# Designing a nanobody against chromosomal protein MC1a

The target is chromosomal protein MC1a from Methanothrix soehngenii.

Target sequence: AETRNFALRDKKGNEIGVFTGKQPRQAALKAANRGHKDIRLRERGTKKVHIFAGERVKVKKPKGAPAWMPNEIWKPKVKKIGVEKLDEI

Starting nanobody, numbered sequentially along its chain: EVQLVESGGGLVQAGGSLRLSCAASGFISEDDFIGWYRQAPGKQRVVVASIDYFDNPFYPDSVKGRFTISRDNAKNTVYLQMNSLKPEDTAVYYCAKLSYTSEKISHWGQGTQVTVSS

In silico complex, binder last:
């Protein structure tokens, strides 16, 4: 599947960054890892906005991670809230 | 099916900077890292930075904050910004995909030469 681009929107509707993923969830995870909690992602080329709640938690490093990595690492989590469609560009 | 293409190497004076690029295509899963490795003449290939799927960076102590790994969210391109370069940083630099679950590097780029003169 092809990677898609999603524009992160702030509360005013400004597009303040671009995140990628095969699905909206992958892009949302990247936004959550940047500290965003209210994640509104417009699929570029459309008026569709995917809405997620995000958080970032510290977890044990995965089995198989290199020994030099910290024993705990940050991992994003998201919960899908919904989809909205913009009335205008 | 993953392809990695490095660029940005060259000759630079000690104290200088270079930015390496690793253009990635193909499948990269949530369990994968992209890492930068280097191999100096007569030495083994060693990691100098890695970045996970979520863009968390990781560095071994050997680079002490001189190197910064990052990803361009739009281009699926990973960068290594190298500052305060020293002659001991001279090496061929490779990017590679590493899977957490296997601890094995599954794909390597061709490498890019970095030479730091005193």
């Amino acid at each position: 599947a092809e990677t898609r681009n999603f524009a992160l929107r702030d509360k005013k509707g400004n597009e303040i960054g671009v995140f990628t993923g095969k699905q909206p969830r992958q892009a949302a995870l990247k936004a959550a890892n940047r500290g965003h909690k209210d994640i509104r992602l417009r699929e570029r080329g459309t008026k569709k906005v995917h809405i997620f709640a995000g958080e970032r938690v510290k977890v044990k490093k995965p089995k198989g991670a290199p020994a030099w990595m910290p024993n705990e690492i940050w991992k994003p989590k998201v919960k899908k809230i919904g989809v909205e469609k913009l009335d205008e560009i | 099916e993953v392809q990695l293409v490095e660029s940005g190497g060259g000759l630079v004076q000690a104290g200088g900077s270079l930015r390496l690029s690793c253009a990635a295509s193909g499948f990269i899963s949530e369990d994968d890292f992209i890492g930068w490795y280097r191999q100096a003449p007569g030495k083994q290939r060693v990691v100098v930075a890695s970045i996970d799927y979520f863009d968390n960076p990781f560095y071994p102590d050997s680079v002490k904050g001189r190197f910064t790994i990052s990803r361009d969210n739009a281009k699926n391109t990973v960068y290594l910004q190298m500052n305060s370069l020293k002659p001991e940083d001279t090496a061929v630099y490779y990017c590679a995909k590493l899977s957490y679950t296997s601890e094995k590097i599954s794909h390597w780029g061709q490498g890019t030469q970095v030479t730091v003169s005193s």

All structures and outcomes below are computed predictions, and none has been checked by experiment.

## Mutant 1

Problem: In the binder's CDR2, Tyr53 rests against target Gln26 and Lys30, while Asp55 grazes target Lys30 and Asn33. Can a mutant with Tyr53Thr and Asp55Asn out-bind the starting sequence?

Solution: No, it is predicted to fall far short, and the start remains the parent sequence. No reliable pose emerges. Threonine may be too short to cover this target helix, though neither replacement is tested alone.

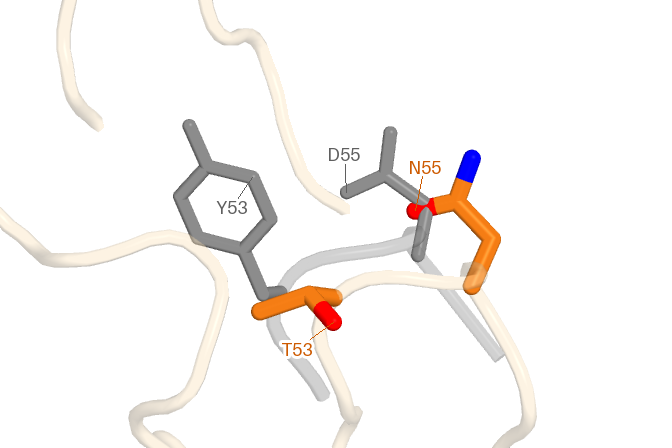
Tyr53Thr and Asp55Asn, with the old binder overlaid on the new pose; close-ups show old side chains in gray, new ones in orange and any target residues in blue. Here and below, any dashes link polar atoms that lie close in one sampled model; the description keeps to bonds found in a majority of the models.

## Mutant 2

Problem: Binder Asn56 hydrogen-bonds to target Asn33, Arg56 and the Trp74 backbone. Binder Phe58 lies against target Trp68, Met69, Pro70 and Ile73. How do Asn56Tyr and Phe58Tyr affect recognition?

Solution: Predicted recognition looks essentially the same, so the parent sequence stays. Tyr56 only brushes target Asn33, while Tyr58 keeps most of the hydrophobic contacts. The pose shifts, and a new salt bridge from binder Asp31 to target Lys75 may offset the lost hydrogen bonds.

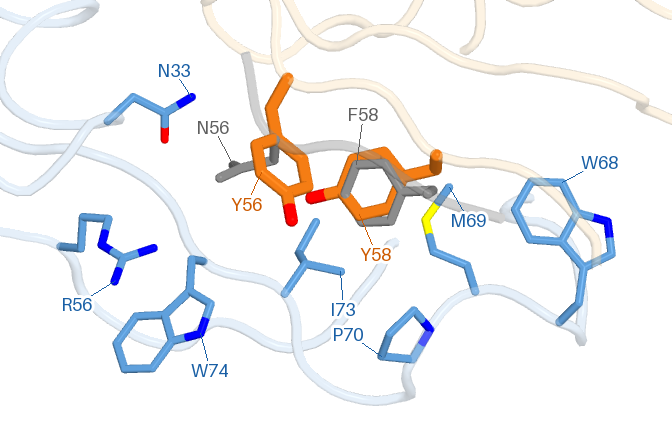
Phe58Tyr and Asn56Tyr with target Asn33, Arg56, Trp68, Met69 and Ile73.

## Mutant 3

Problem: Binder Phe27, in CDR1, contacts target Lys22, and binder Asn56 bonds to target Asn33, Arg56 and Trp74. Say whether Phe27Gln with Asn56His raises binding.

Solution: It doesn't; computed binding is flat, and neither replacement is kept. Gln27 makes no lasting contact, while His56 retains the hydrogen bond to target Asn33 in a shifted pose. The Phe27 ring appears dispensable here.

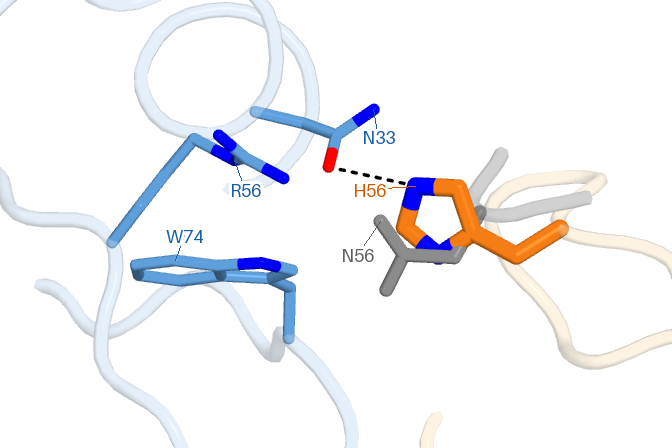
Asn56His with target Asn33, Arg56 and Trp74.

## Mutant 4

Problem: Binder Tyr53 meets target Gln26 and Lys30. In CDR3, Glu103 touches target Gly64, and Lys104 has no steady partner. Say whether Tyr53Trp, Glu103Asp and Lys104Gly together hurt or help binding.

Solution: Neither, by prediction, and the parent sequence stands. Trp53 covers the same residues, suggesting room for a larger ring. In a shifted pose, Asp103 touches target Lys63 and Gly104 hydrogen-bonds to it, backbone to backbone. Losses elsewhere, including binder Asn56's bond to target Trp74, may cancel these gains.

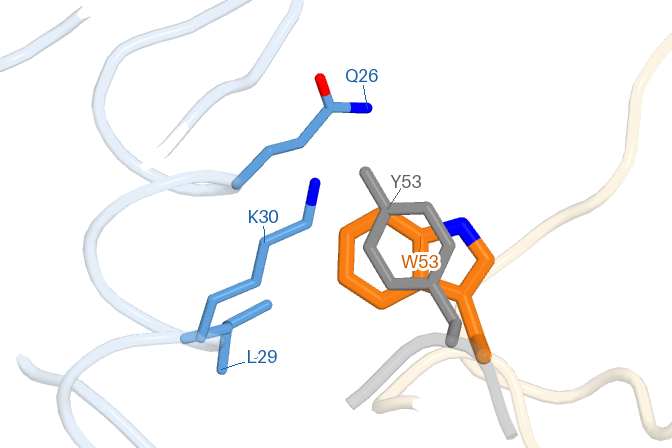
Tyr53Trp with target Gln26, Leu29 and Lys30.

## Mutant 5

Problem: In CDR3, Tyr100 sits against Pro62, Ala65 and Met69 of a target loop, and binder Glu103 meets target Gly64. Can a mutant with Tyr100Trp and Glu103Asp out-bind the parent sequence?

Solution: Yes, it can, by a slight predicted margin, and it becomes the parent sequence. Trp100 keeps the tyrosine's partners and adds target Gly64 and Pro66, while Asp103 has no steady contact. The broader indole ring plausibly covers the loop better, although the two replacements are not separated.

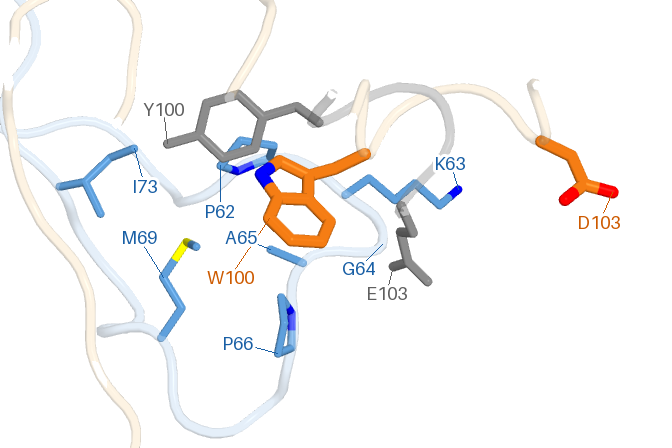
Tyr100Trp and Glu103Asp with target Pro62, Gly64, Ala65, Pro66 and Met69.

## Mutant 6

Problem: Binder Phe54 contacts target Leu29 and Pro76, and its backbone hydrogen-bonds to Asn33. Binder Asn56 bonds to target Asn33 and Trp74, and binder Phe58 covers target Trp68, Met69 and Ile73. What do Phe54Val, Asn56Tyr and Phe58Val do to recognition?

Solution: Predicted recognition suffers badly, and the mutant is dropped. Its placement is uncertain. Since Tyr56 is tolerated in mutant 2, the likelier cause is that the small valines cannot fill the hydrophobic patches.

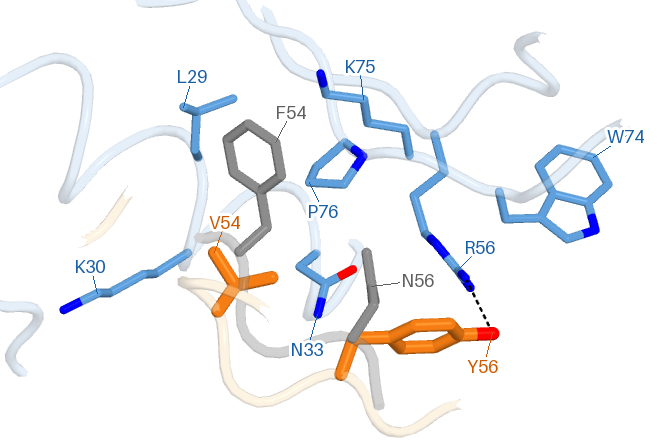
Phe54Val and Asn56Tyr with target Leu29, Asn33, Trp74 and Pro76.

## Mutant 7

Problem: Binder Tyr53 now touches and hydrogen-bonds to target Gln26, while Leu98 in CDR3 has no steady contact. Say whether Tyr53Trp with Leu98Tyr raises binding.

Solution: It doesn't; it lowers predicted binding sharply, and the parent sequence stays. No dependable pose is found. Trp53 is tolerated in mutant 4, so the bulkier Tyr98 may fit poorly in these surroundings.

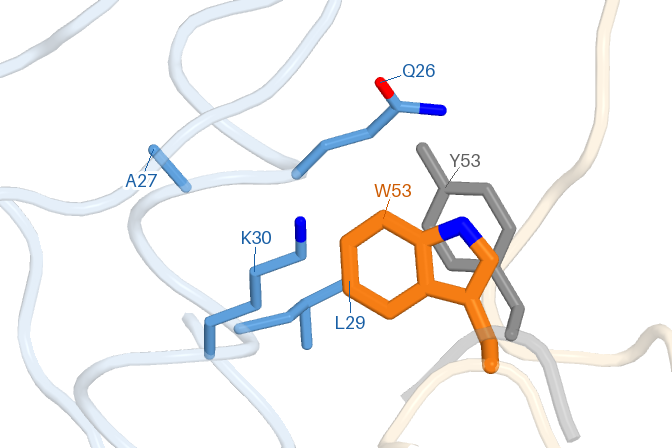
Tyr53Trp with target Gln26, Ala27, Leu29 and Lys30.

## Mutant 8

Problem: Binder Tyr53 engages target Gln26, and binder Lys104 has no regular partner. Do Tyr53Trp and Lys104Gly hurt or help binding?

Solution: Neither; modelled binding is about level, and the parent sequence is retained. The pose shifts, with Trp53 against target Gln26 and Lys30, and Gly104 skimming target Lys63 and Gly64. Wider packing may simply make up for the tyrosine's lost hydrogen bond.

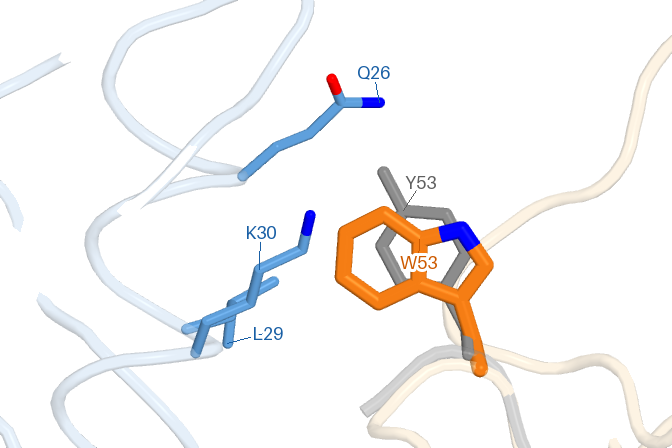
Tyr53Trp beside target Gln26, Leu29 and Lys30.

## Mutant 9

Problem: Binder Glu30, in CDR1, forms a salt bridge with target Arg25. Binder Tyr53 engages target Gln26, and Trp100 covers the target's Pro62 loop. Can a mutant with Glu30Asp, Tyr53Phe and Trp100Tyr out-bind the parent sequence?

Solution: No, it falls far short in the prediction and is discarded. There is no trustworthy pose to inspect. Each replacement trims a contacting side chain, so modest losses may add up.

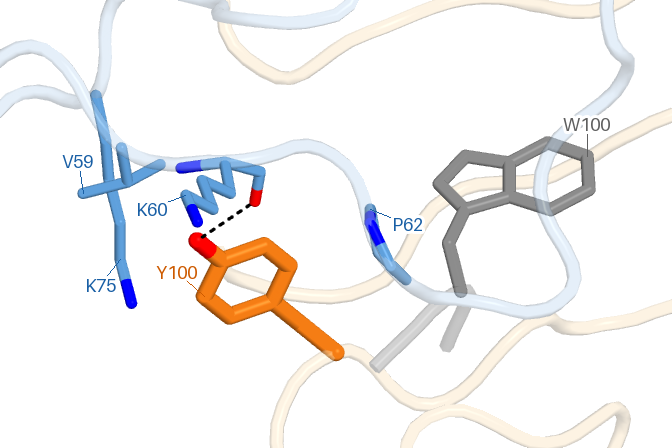
Trp100Tyr with target Val59, Lys60, Pro62 and Lys75, the old binder overlaid on the new pose.

## Mutant 10

Problem: Binder Tyr53 bonds to target Gln26, while binder Leu98 and Lys104 lack steady contacts. How do Tyr53Trp, Leu98Tyr and Lys104Gly together affect recognition?

Solution: Predicted recognition improves, making this the parent sequence. Tyr98 lies against target Pro62, Gly64 and Ala65, Trp53 covers target Gln26 and Lys30, and Gly104 skims the loop. The pose shifts, bringing binder Trp100 to target Val59 and the Lys60 backbone.

Comparison with mutants 7 and 8 shows that, alongside Trp53, the gain needs both Tyr98 and Gly104. Glycine may give CDR3 the room or flexibility to seat the tyrosine.

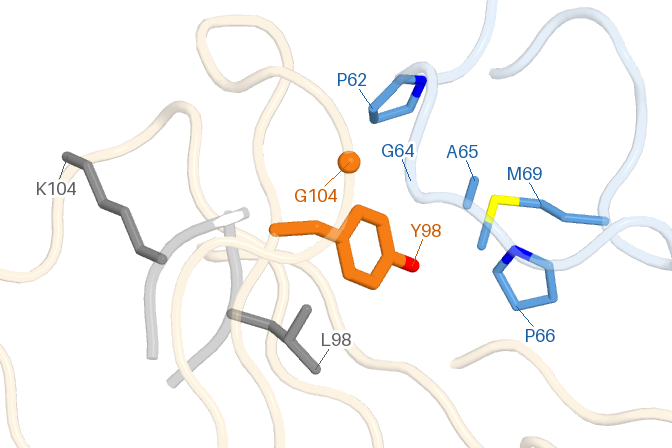
Leu98Tyr and Lys104Gly with target Pro62, Gly64, Ala65, Pro66 and Met69.

## Mutant 11

Problem: Binder Asp31 forms a salt bridge with target Lys75. Binder Tyr98 covers target Pro62, Gly64 and Ala65, and binder Ile105 grazes that glycine. Say whether combining Asp31Gln, Tyr98Asn and Ile105Asn raises binding.

Solution: It doesn't; computed binding drops steeply, and the parent sequence stands. None of the new residues holds a contact, and the shifted pose also separates binder Glu30 from target Arg25. Losing both ring packing and charge pairing probably contributes.

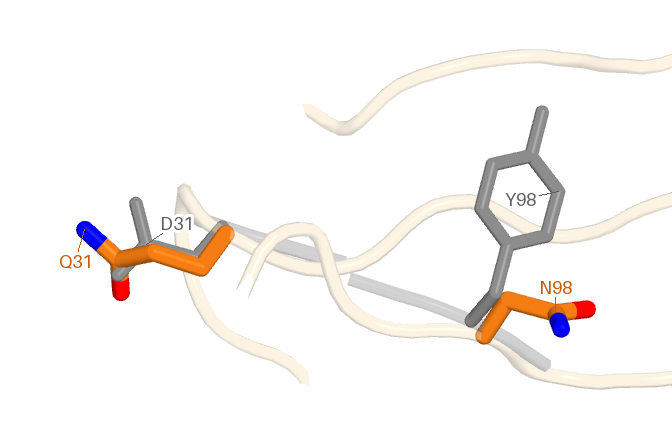
Tyr98Asn and Asp31Gln, with the old binder overlaid on the new pose.

## Mutant 12

Problem: Binder Trp53 rests on target Gln26 and Lys30, Phe58 on the target's Trp68 patch, and Tyr98 on its Pro62 loop. Say whether Trp53Tyr, Phe58Ser and Tyr98Trp hurt or help binding.

Solution: They hurt predicted binding greatly and are not kept. No convincing pose forms. Small, polar serine seems a poor match for the hydrophobic patch, though Trp98 could also crowd the loop.

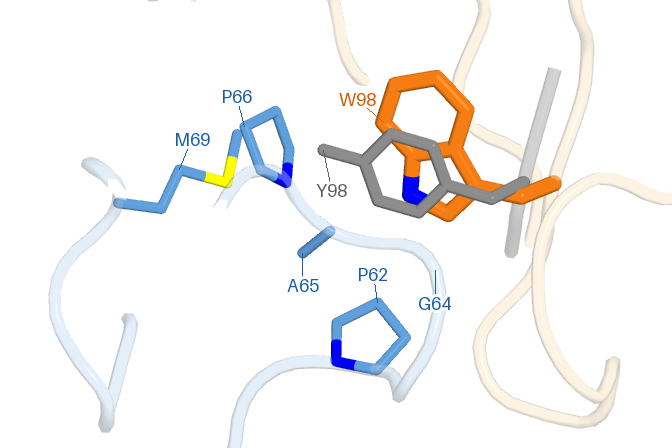
Tyr98Trp with target Pro62, Gly64, Ala65, Pro66 and Met69.

## Mutant 13

Problem: Neither Ile28 in CDR1 nor Ser102 in CDR3 steadily touches the target. Can a mutant with Ile28Leu and Ser102Glu out-bind the parent sequence?

Solution: No, it is predicted to fall far short, and the parent sequence stays. The binder cannot be placed reliably, and the old contacts do not explain why.

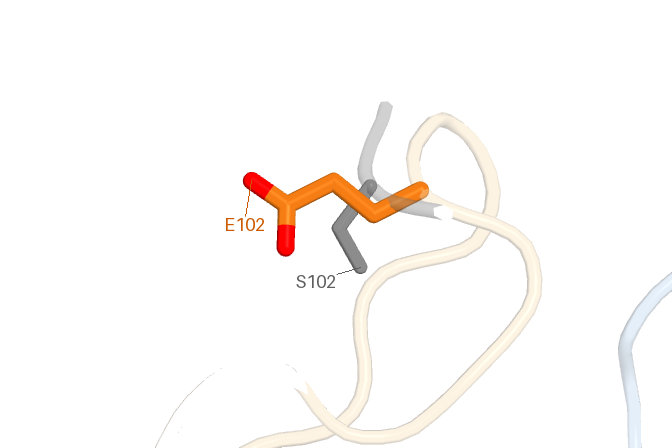
Ser102Glu, with the old binder overlaid on the new pose.

## Mutant 14

Problem: In CDR3, Ile105 just reaches target Gly64, and Ser106 has no steady partner. What is the effect of Ile105Val and Ser106Thr on recognition?

Solution: Modelled recognition suffers, so the mutant is set aside. Neither new residue holds a contact. The cost may be indirect, since binder Glu30 and Asp31 lose their salt bridges to target Arg25 and Lys75.

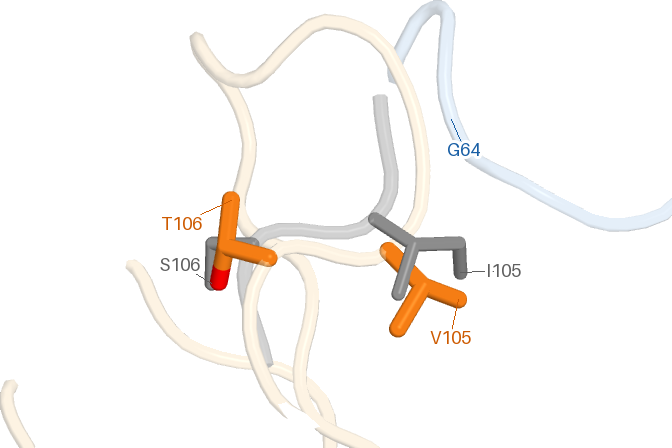
Ile105Val and Ser106Thr with target Gly64.

## Mutant 15

Problem: Binder Pro57, in CDR2, and Ser106 both lack steady target contacts. Say whether Pro57Ala with Ser106Thr raises binding.

Solution: It does, slightly, in the prediction, and this becomes the parent sequence. Neither new residue engages the target. Binder Trp100 gains target Lys61 but loses its Lys60 hydrogen bond, and binder Asp31 loses its salt bridge. These contacts do not clearly explain the gain; alanine might relax the CDR2 backbone.

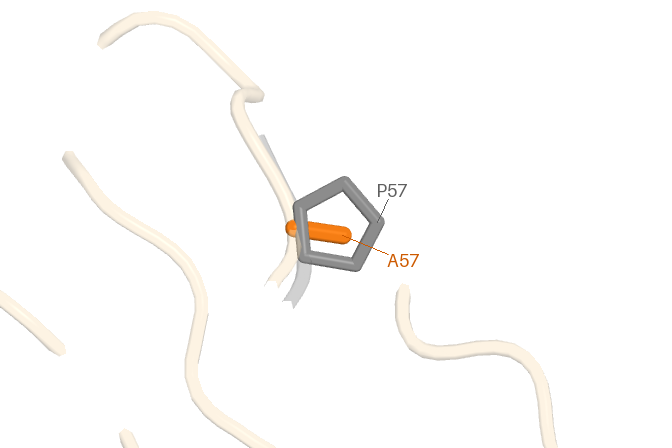
Pro57Ala in the binder.

## Mutant 16

Problem: Binder Ile28 has no regular partner, while Glu30 pairs with target Arg25. Do Ile28Leu and Glu30Asp hurt or help binding?

Solution: Neither, as computed, and the parent sequence is unchanged. Leu28 makes no lasting contact, and the shorter Asp30 only brushes target Arg25, Gln26 and Leu29. New packing by binder Phe27 and Phe54 may compensate. Tolerance of Leu28 here points to Glu102 as the likelier problem in mutant 13.

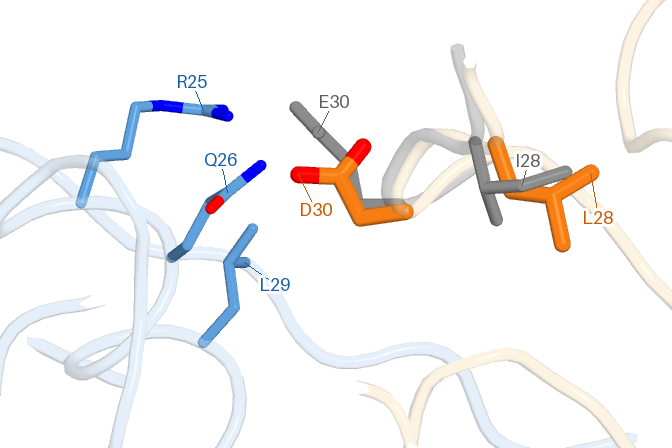
Glu30Asp and Ile28Leu with target Arg25, Gln26 and Leu29.

## Mutant 17

Problem: Binder Phe54 contacts target Leu29, Asn33 and Pro76. Binder Trp100 spans target Val59, Lys61, Pro62, Ile73 and Lys75. Can a mutant with Phe54Leu and Trp100Asp out-bind the parent sequence?

Solution: No, its predicted binding falls far short, and it is dropped. No credible pose results. Despite the nearby lysines, aspartate probably cannot replace a broad nonpolar ring, and Leu54 may add to the loss.

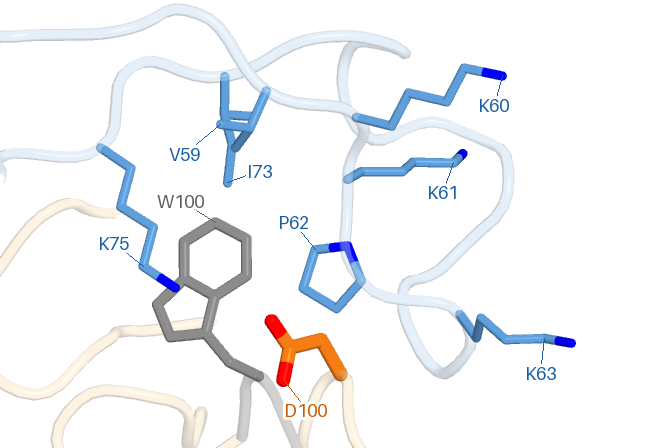
Trp100Asp with target Val59, Lys61, Pro62, Ile73 and Lys75.

## Mutant 18

Problem: Binder Trp53 and Phe54 lie along the target helix bearing Gln26 and Leu29, and binder Trp100 covers the patch around target Val59. How do Trp53Thr, Phe54Leu and Trp100Ile affect recognition?

Solution: Predicted recognition suffers greatly, and the parent sequence stands. The pose is unresolved. Leucine and isoleucine are still hydrophobic, so ring size and shape may matter, though no single replacement can be blamed.

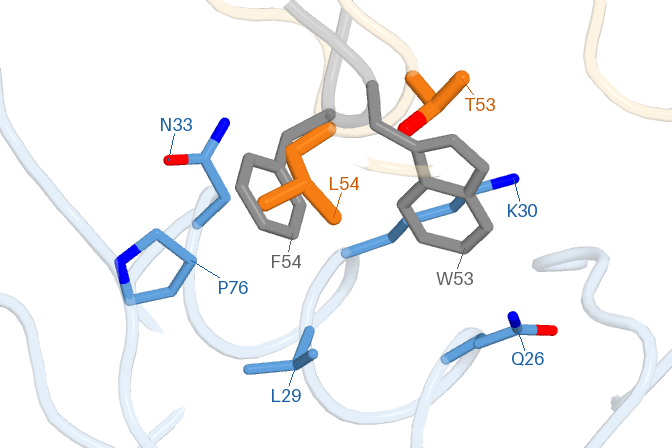
Phe54Leu and Trp53Thr with target Gln26, Leu29, Lys30, Asn33 and Pro76.

## What the predictions favor

The best design is mutant 15: EVQLVESGGGLVQAGGSLRLSCAASGFISEDDFIGWYRQAPGKQRVVVASIDWFDNAFYPDSVKGRFTISRDNAKNTVYLQMNSLKPEDTAVYYCAKYSWTSDGITHWGQGTQVTVSS

It carries Tyr53Trp, Pro57Ala, Leu98Tyr, Tyr100Trp, Glu103Asp, Lys104Gly and Ser106Thr. It is predicted to bind far better than the start, with moderate confidence in the modelled interface.

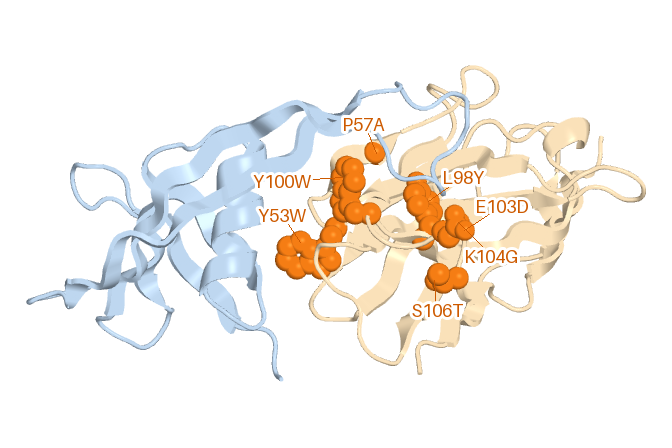
The final complex, with the target pale blue, the binder pale orange and side chains that differ from the start as orange spheres.

The predictions favor aromatic side chains at the center of the interface. In CDR2, Trp53 covers target Gln26 and Lys30, Phe54 covers target Leu29, Asn33 and Pro76, and Phe58 covers target Trp68, Met69 and Ile73. In CDR3, Tyr98 and Trp100 gather around target Pro62, with Tyr98 favored only alongside Gly104.

Binder Phe33, Val47 and Pro60 extend the nonpolar surface. Acidic Glu30 and Asp103 pair with target Arg25 and Lys63, and binder Asn56 hydrogen-bonds to target Asn33, although binder positions 30 and 56 tolerate some change.

The predictions disfavor mutants that trade the rings at binder positions 53, 54, 58, 98 or 100 for smaller nonaromatic side chains, and probably also glutamate at 102 or a shortened side chain at 105. Each of these cautions rests on replacements made in combination.